The target is a four-helix bundle protein.

Target sequence: MAKNDLSDRLLDLSAEVIQIVGRLRKTAAGRHIGNQLIRSGTSAGANYEEACAAESRADFIHKLQIVLKEVRECNYWLRLVAKTKLLPNNDRCLIALIQESMELTNIMAKSIVTAKRS

Starting nanobody, numbered sequentially along the chain: QVQLVESGGGMVQPGGSLRLSCAASGFDFSDYAMSWVRRAPGKGPEWVSVIFALGGNTSYADSVEGRFTISRDNAKNTLYLQMNSLKPEDTALYYCAIVTLALGGLRVRYWGQGTQVTVSS

In silico complex, binder last:
Amino acid sequence: MAKNDLSDRLLDLSAEVIQIVGRLRKTAAGRHIGNQLIRSGTSAGANYEEACAAESRADFIHKLQIVLKEVRECNYWLRLVAKTKLLPNNDRCLIALIQESMELTNIMAKSIVTAKRS
Amino acid sequence: QVQLVESGGGMVQPGGSLRLSCAASGFDFSDYAMSWVRRAPGKGPEWVSVIFALGGNTSYADSVEGRFTISRDNAKNTLYLQMNSLKPEDTALYYCAIVTLALGGLRVRYWGQGTQVTVSS
Repeated sequence: MAKNDLSDRLLDLSAEVIQIVGRLRKTAAGRHIGNQLIRSGTSAGANYEEACAAESRADFIHKLQIVLKEVRECNYWLRLVAKTKLLPNNDRCLIALIQESMELTNIMAKSIVTAKRS
Repeated sequence: QVQLVESGGGMVQPGGSLRLSCAASGFDFSDYAMSWVRRAPGKGPEWVSVIFALGGNTSYADSVEGRFTISRDNAKNTLYLQMNSLKPEDTALYYCAIVTLALGGLRVRYWGQGTQVTVSS
């Protein structure tokens, strides 16, 4: 796996978030949660691109911490979608997004630990 | 480079059991969801099972649920498939695969060469 694989995974997360938001129930809650999902899901990938262009180790760590915050928040909103049934609980795209955002949260946390030790 | 090397296939009578292994290298195994995919003679690929990287969550095709168990050992970079109560229709080439998110669910990114499982009397 190339080092840009995380960039691709976060881009794919962003793309799937945009698609799933278009399928949320059109209620006030659906609109609110959809807006939060788009912001957090797309910001995670964008901040990772900035981390890849970081000018120092401290800058890199700081930007990865922002990525971690955004992907963790994205996971929260996705789990809330499932709990409130803004999509069916067996929606396979929703299930895949919840799992992927959780896995990316773990990867970002590990990457931060690794970067602090070097 | 990514390598996925499957083993443990063979010939077995109906009702028998086999355990497949997949040795993974060239990537951080613990960061990826892994899957088994099979290809029966004259058929296209059929998804069998997936195990996610974190939390050990699994999912199975209806045709194998209750008979097959997917597992992984992240310390050994190894994926497993325990196949019990084997049937002739389980005869196939079994591939270890790395899967990631794509539109509409999960997509295979890489797969190995496969290990043959043959179930016949």

Every structure and change in binding described here is a computational prediction rather than an experimental observation.

## Variant 1: Phe52→Gly/Leu101→Arg/Gly104→Ile

With Phe52→Gly/Leu101→Arg/Gly104→Ile, interaction with the target is predicted to be strongly disfavoured relative to the start. In the starting binder, Phe52 in CDR2 lies against the target's Gln99 and Glu103. In CDR3, Leu101 sits among the target's helical residues Leu13, Glu16, Ala96, Leu97 and Glu100, while Gly104 just grazes Glu16 and Cys93.

The variant has no reliable bound structure. Removing a ring, putting a charge in a partly hydrophobic site and enlarging a glycine could each do harm, and their effects cannot be separated here.

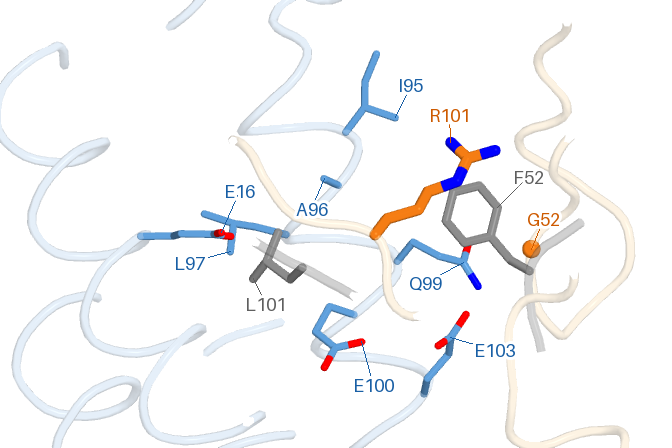
Leu101→Arg and Phe52→Gly, with old side chains in gray, new ones in orange and target residues, including Glu16, Leu97, Gln99 and Glu103, in blue. Each close-up shows one of several predicted models, with close polar atoms joined by dashes; the text goes by what most predictions agree on, which may be fewer bonds.

## Variant 2: Phe52→His

Introducing Phe52→His into the starting binder is expected to make binding much weaker. Where phenylalanine rests on the target's Gln99 and Glu103, the histidine variant cannot be placed with confidence. Histidine is aromatic too, but smaller and more polar, which suggests that a ring alone is not enough.

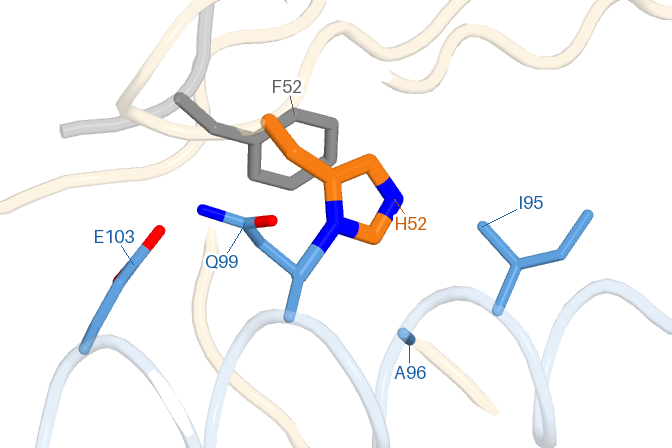
Phe52→His beside target Ile95, Ala96, Gln99 and Glu103.

## Variant 3: Leu54→Val

Predicted affinity improves with Leu54→Val. This CDR2 leucine contacts the target's Met102 and Asn106; valine keeps Met102 and touches Glu103 instead of Asn106. The shorter, β-branched side chain may sit more snugly against the helix, although the binder's Asn57 also loses its hydrogen bond to target Gln99, so the contacts offer no clear explanation. This becomes the best design so far.

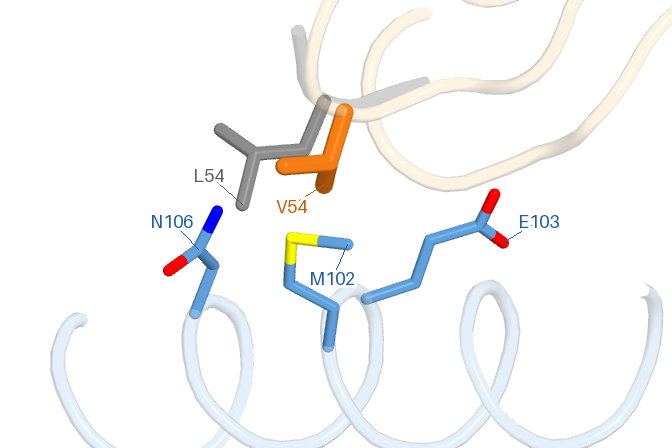
Leu54→Val beside target Met102, Glu103 and Asn106.

## Variant 4: Gly55→Tyr

The Gly55→Tyr variant is one to drop, as it is predicted to bind worse than the Val54 design. Gly55 in CDR2 has no persistent contact with the target. Tyrosine reaches target Met102, and the binder's Thr100 gains contact with target Arg9. The added contacts do not account for the result; perhaps the loop needs glycine's backbone freedom.

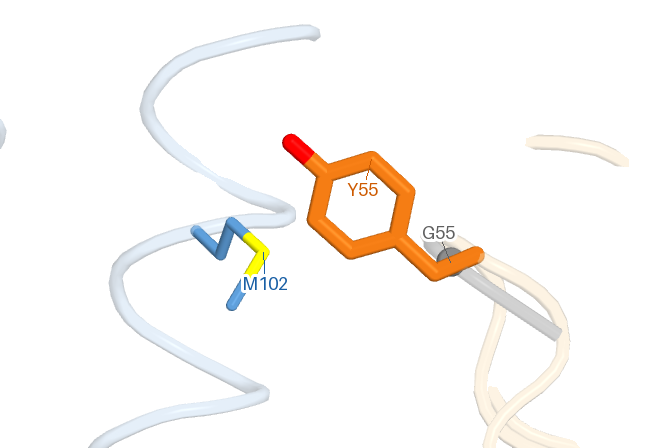
Gly55→Tyr beside target Met102.

## Variant 5: Phe27→Ile/Leu103→Ala/Gly104→Ala

With Phe27→Ile/Leu103→Ala/Gly104→Ala, the modelled interaction is strongly disfavoured. In the best design so far, Phe27 in CDR1 touches target Met1, Leu103 in CDR3 lies along target Ala15, Glu16 and Gln19, and Gly104 makes a backbone hydrogen bond to that same Glu16. No dependable complex emerges for the variant. Lost hydrophobic surface or an altered CDR3 shape could be responsible, but no single mutation can be blamed.

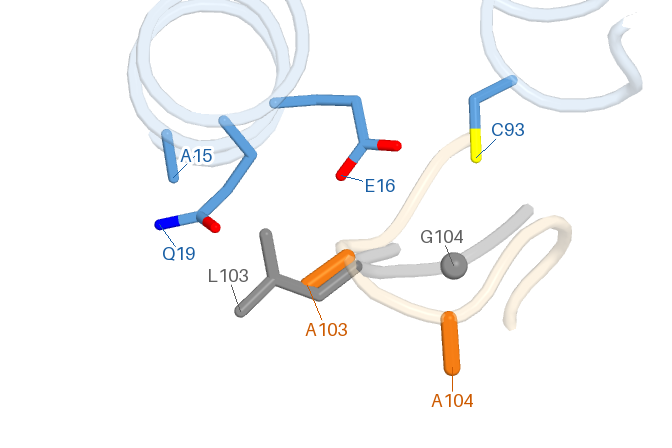
Leu103→Ala and Gly104→Ala beside target Ala15, Glu16, Gln19 and Cys93.

## Variant 6: Phe52→Trp

Adding Phe52→Trp is expected to tighten binding. In the Val54 design, Phe52 contacts only Gln99 of the target, whereas tryptophan spans Ala96, Gln99 and Glu103, on successive turns of one helix. The binder's Val54 also picks up target Asn106, and its Asn57 recovers the hydrogen bond to Gln99.

The broad indole probably covers the alanine and the aliphatic parts of the polar side chains more fully, helping to seat CDR2. Trp52 joins Val54 in the best design so far.

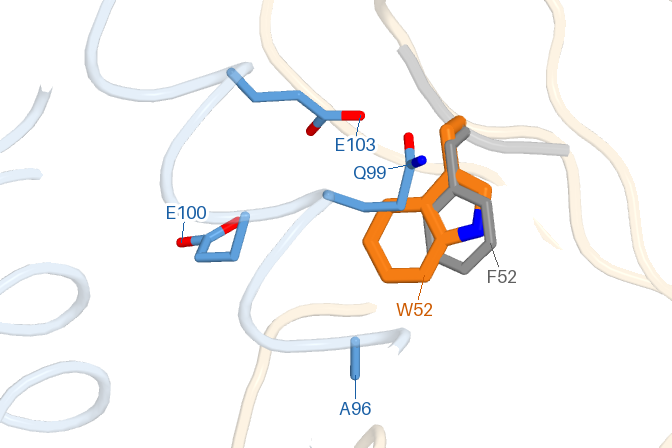
Phe52→Trp beside target Ala96, Gln99, Glu100 and Glu103.

## Variant 7: Trp52→Asn

Predicted affinity is severely compromised by Trp52→Asn. The ring that covers target Ala96, Gln99 and Glu103 gives way to a short amide, and the binding geometry becomes uncertain. Asparagine presumably has too little reach and nonpolar surface for this stretch of helix.

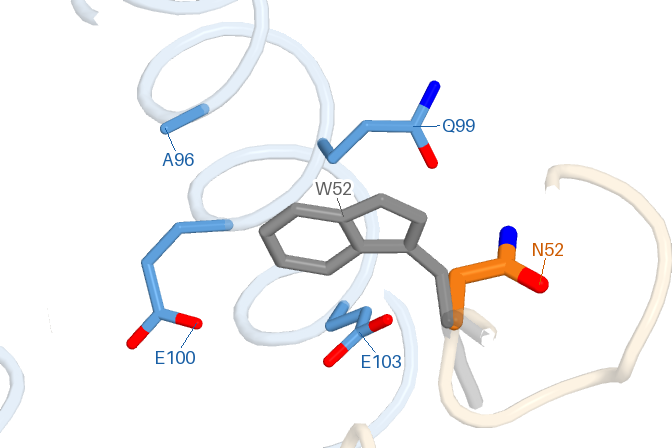
Trp52→Asn, with the variant superimposed on the earlier design's pose, beside target Ala96, Gln99, Glu100 and Glu103.

## Variant 8: Tyr32→Glu/Ala33→Asn/Leu101→Asn

The Tyr32→Glu/Ala33→Asn/Leu101→Asn variant is dropped, with far worse predicted binding. Tyr32 in CDR1 normally lies against target Met1, Asp5 and Arg9 and hydrogen-bonds to Asp5. Its neighbour Ala33 only brushes target Glu103, while Leu101 occupies the patch around target Leu13 and Leu97.

The variant has no trustworthy placement. A glutamate near Asp5 could be repelled, and asparagine is a poor substitute for leucine's hydrocarbon, but neither effect is tested alone.

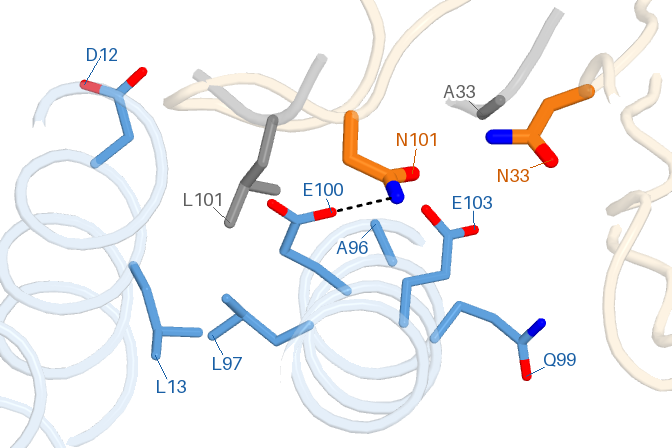
Leu101→Asn and Ala33→Asn with target residues including Leu13, Ala96, Leu97 and Glu103.

## Variant 9: Asp28→Tyr/Trp52→Leu/Val54→Lys

With Asp28→Tyr/Trp52→Leu/Val54→Lys, interaction is predicted to be heavily disfavoured. Asp28 in CDR1 makes only glancing contact with target Lys110, whereas Trp52 and Val54 together cover the target helix from Ala96 to Asn106. Disrupted CDR2 packing is therefore a plausible cause, although the variant yields no convincing complex in which to check it.

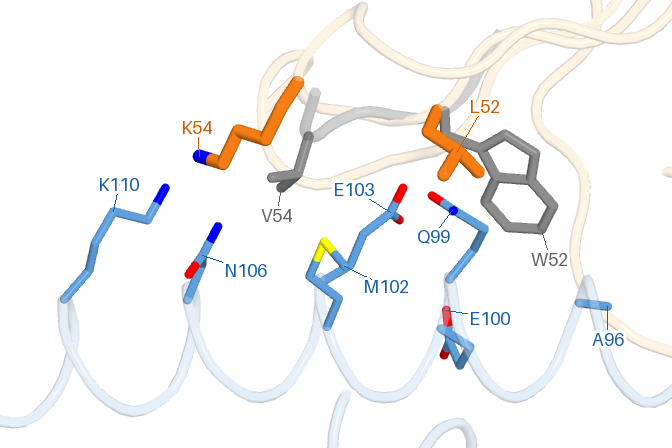
Trp52→Leu and Val54→Lys, with the variant superimposed on the earlier design's pose, near target Gln99, Met102, Glu103 and Asn106.

## Variant 10: Leu103→Asn

Introducing Leu103→Asn is expected to weaken binding. Leucine's packing against target Ala15, Glu16 and Gln19 is replaced by a backbone hydrogen bond to Glu16, and the binder's Arg109 gains a salt bridge to target Asp8. In this setting the new polar contacts apparently do not repay the lost packing, perhaps because they compete with water.

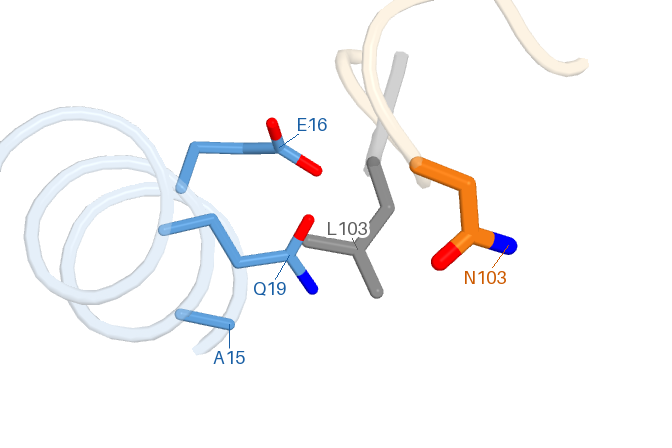
Leu103→Asn beside target Ala15, Glu16 and Gln19.

## Variant 11: Gly104→Ala

Computed affinity is compromised by Gly104→Ala. Glycine's backbone hydrogen bond to target Glu16 disappears, and alanine finds no lasting contact. The binder's Leu101 also loses target Leu13, and its Val54 loses target Asn106. Such widespread changes from one methyl group suggest that it alters the shape of CDR3 and how the binder sits.

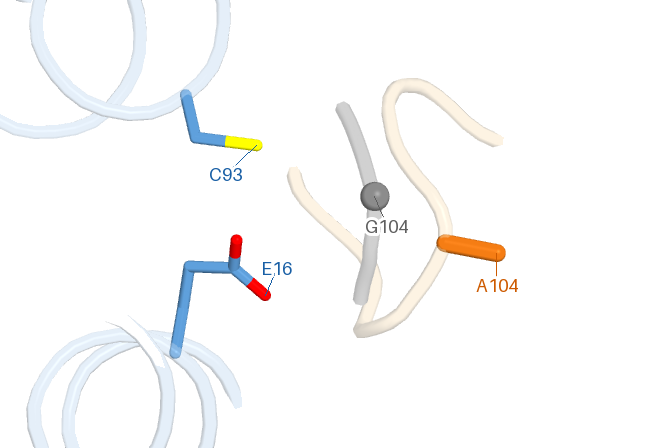
Gly104→Ala beside target Glu16 and Cys93.

## Variant 12: Ser30→Asn/Ala102→Gly/Leu103→Lys

The Ser30→Asn/Ala102→Gly/Leu103→Lys variant is a keeper, predicted to bind the target better. In CDR1, position 30 gives up a faint contact with target Lys110. In CDR3, position 102 skims target Glu16 both before and after, and Lys103 trades leucine's packing for a backbone hydrogen bond to Glu16. The binder's Thr100 gains contact with target Arg9, while Gly104 loses its own bond to Glu16, so that bond seems dispensable.

Asn103 makes the same trade and fares worse, so the trade alone does not explain the gain. Lysine may suit the acidic surroundings, or Gly102 may relax the loop, but neither is isolated. All three mutations carry forward into the best design so far.

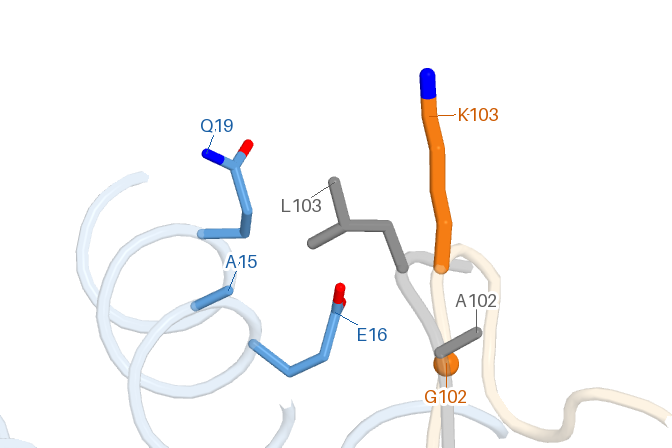
Leu103→Lys and Ala102→Gly beside target Ala15, Glu16 and Gln19.

## Variant 13: Trp52→Tyr

With Trp52→Tyr, the predicted interaction is disfavoured. In the best design so far, Trp52 rests on target Gln99 and Glu103, and tyrosine retains only Gln99. Over in CDR3, Lys103 loses its hydrogen bond to target Glu16 and Leu106 loses contact with target Ala96. The phenol ring seems only a partial substitute for the broader indole.

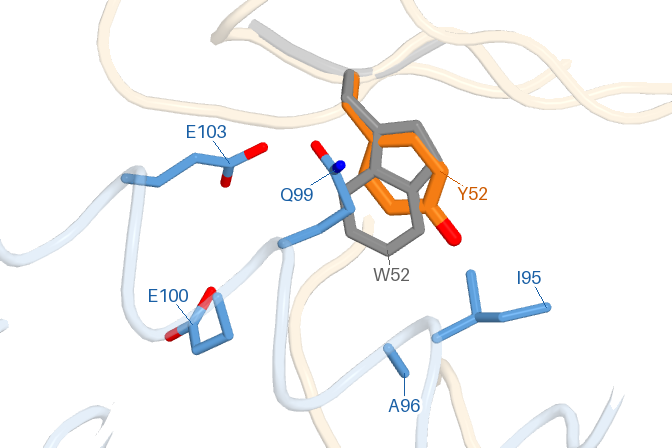
Trp52→Tyr with target residues including Ala96, Gln99 and Glu103.

## Variant 14: Trp52→Tyr/Ile98→Arg/Arg109→Lys

Adding Trp52→Tyr/Ile98→Arg/Arg109→Lys is expected to make binding much weaker. The binder's Ile98 normally touches target Met1, and its Arg109 forms a salt bridge with target Asp5; neither CDR3 replacement holds a contact. Position 52 shifts from Gln99 and Glu103 to the target's own Ile98.

Elsewhere, the binder's Tyr32 loses its packing against target Met1 and Arg9, Val54 leaves target Asn106, and Leu101 gains target Asp12. The binder appears to have shifted as a whole, and the larger penalty than for Tyr52 alone suggests that one or both CDR3 mutations add harm.

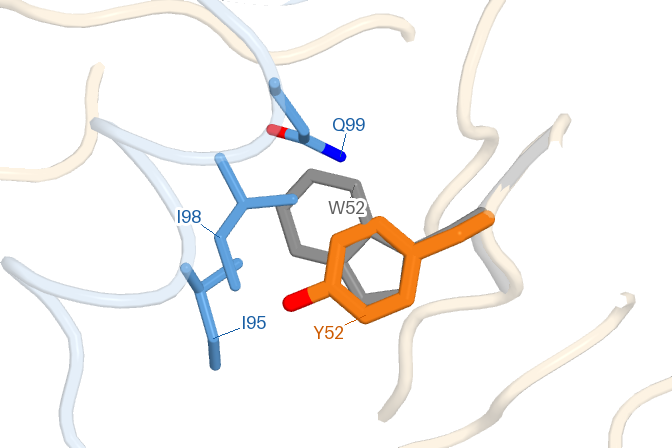
Trp52→Tyr, with the old binder superimposed on the new pose, beside target Ile95, Ile98 and Gln99.

## Variant 15: Trp52→Tyr/Ala53→Gly/Asn57→Ile

Predicted affinity falls sharply with Trp52→Tyr/Ala53→Gly/Asn57→Ile. Tyr52 again keeps target Gln99 but not Glu103, while Gly53 preserves alanine's backbone hydrogen bond to Glu103. Ile57 still touches Gln99 but lacks asparagine's hydrogen bond, and the binder's Val54 loses target Asn106. A looser CDR2 or the missing bond may compound the cost of tyrosine.

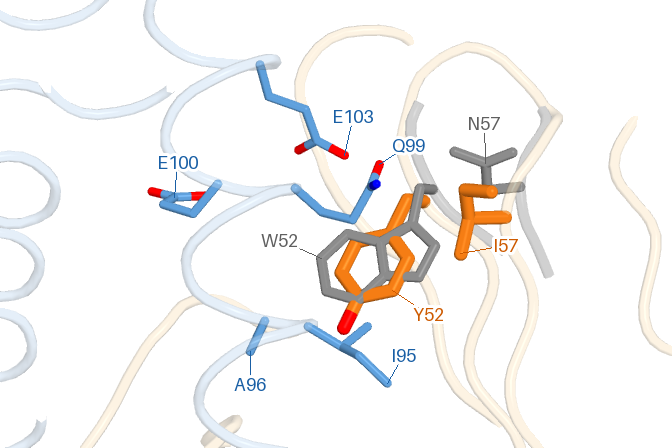
Trp52→Tyr and Asn57→Ile with target residues including Ala96, Gln99 and Glu103.

## Variant 16: Trp52→Gln

The Trp52→Gln variant is discarded, as it is modelled to bind far worse. Glutamine keeps tryptophan's contact with target Gln99 but not with Glu103. Its CDR2 neighbours suffer too: Val54 comes away from target Glu103 and Asn106, and Asn57 no longer hydrogen-bonds to Gln99. This fits the idea that a large ring supports the surrounding loop.

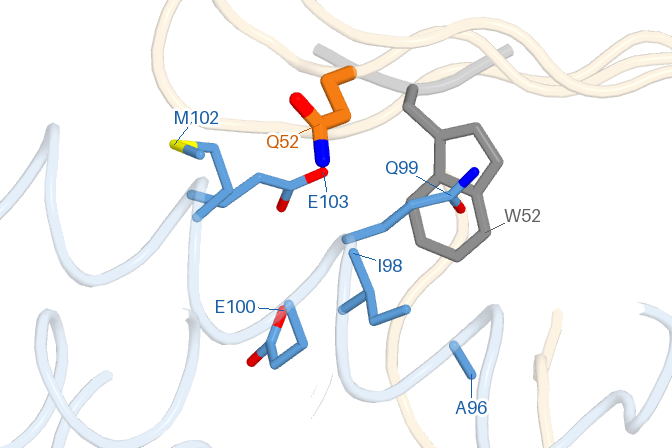
Trp52→Gln with target residues including Gln99, Met102 and Glu103.

## Variant 17: Trp52→Arg

With Trp52→Arg, interaction is computed to be strongly disfavoured. Arginine touches target Gln99 but loses the contact with Glu103, forming no salt bridge despite the opposite charges. The binder's Asn57 lets go of Gln99 entirely, and its Lys103 loses the bond to target Glu16. Length and positive charge apparently cannot replace a rigid aromatic face.

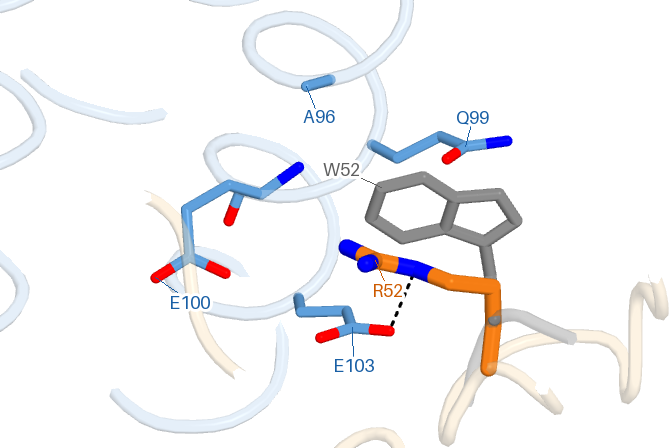
Trp52→Arg beside target Ala96, Gln99, Glu100 and Glu103.

## Variant 18: Asn57→His

Introducing Asn57→His is expected to leave binding about the same. Histidine stays against target Gln99 without asparagine's hydrogen bond, and the binder's Lys103 and Leu106 lose their respective contacts with target Glu16 and Ala96. These interactions may contribute little, or histidine may compensate in a way the contacts do not show. The best design so far keeps Asn57.

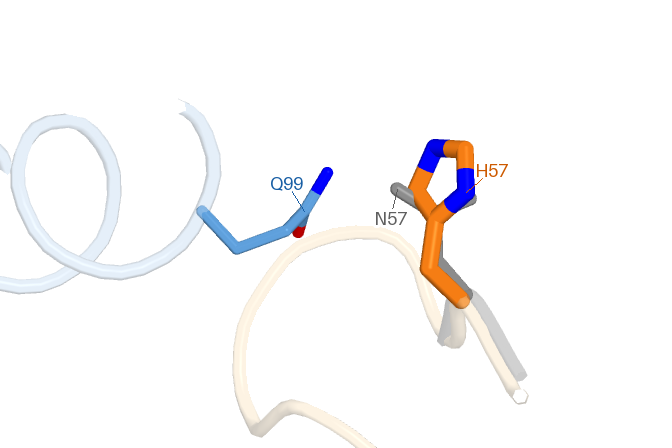
Asn57→His beside target Gln99.

## Variant 19: Trp52→Leu

Predicted affinity is severely compromised by Trp52→Leu. Without the indole on target Gln99 and Glu103, the binder has no well-defined position. Leucine is hydrophobic but smaller and not flat, so the site seems to depend on shape as well as nonpolar character.

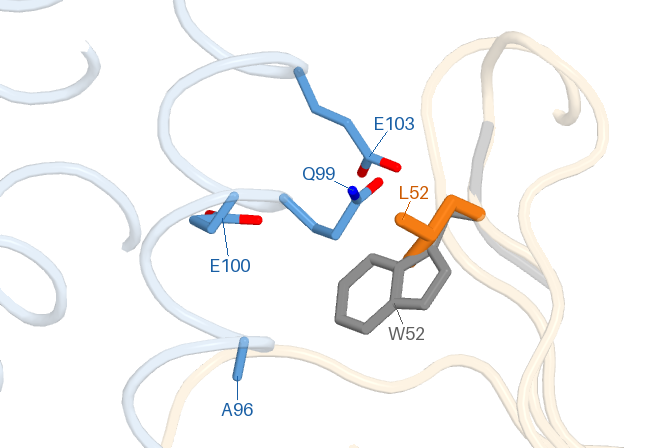
Trp52→Leu, with the variant superimposed on the earlier design's pose, beside target Ala96, Gln99, Glu100 and Glu103.

## The overall best design

The best design is variant 12, which carries Ser30→Asn/Phe52→Trp/Leu54→Val/Ala102→Gly/Leu103→Lys relative to the start. It is predicted to bind far better than the starting nanobody, and its interface is modelled with confidence.

Final sequence: QVQLVESGGGMVQPGGSLRLSCAASGFDFNDYAMSWVRRAPGKGPEWVSVIWAVGGNTSYADSVEGRFTISRDNAKNTLYLQMNSLKPEDTALYYCAIVTLGKGGLRVRYWGQGTQVTVSS

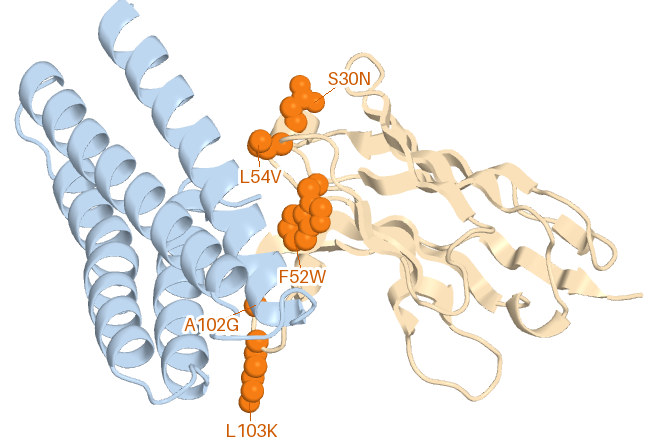
The whole final complex, with the target in pale blue, the binder in pale orange and side chains that differ from the start as orange spheres.

## What this target wants from a binder

The predictions most clearly favour a large, flat, mostly nonpolar ring at binder position 52, against target Gln99 and Glu103. Tryptophan does better than phenylalanine or tyrosine, while histidine, asparagine, glutamine, arginine and leucine each carry a large penalty. Nearby in CDR2, valine is preferred to leucine at 54, beside target Met102, and glycine to tyrosine at 55. Position 57 accepts asparagine or histidine.

In CDR3, the favoured design keeps hydrophobic Leu101 against target Leu13, Ala96 and Leu97, although that position is only ever mutated alongside others. Glycine is preferred to alanine at 104. Lys103 is favoured in combination with Gly102 and Asn30, whereas asparagine alone at 103 is worse than leucine.

Around the target's N-terminus, the binder's Phe27, Tyr32, Ile98 and Tyr110 gather on Met1. Salt bridges join binder Arg109, Arg107 and Asp31 to target Asp5, Asp12 and Lys110, respectively. None of these is tested individually, but the best predicted design has them all.

Overall, the predictions favour broad aromatic and compact aliphatic packing on the helices, flanked by complementary charges. They argue against shrinking the ring at 52, enlarging the glycines at 55 and 104, or assuming that an extra contact will improve predicted affinity.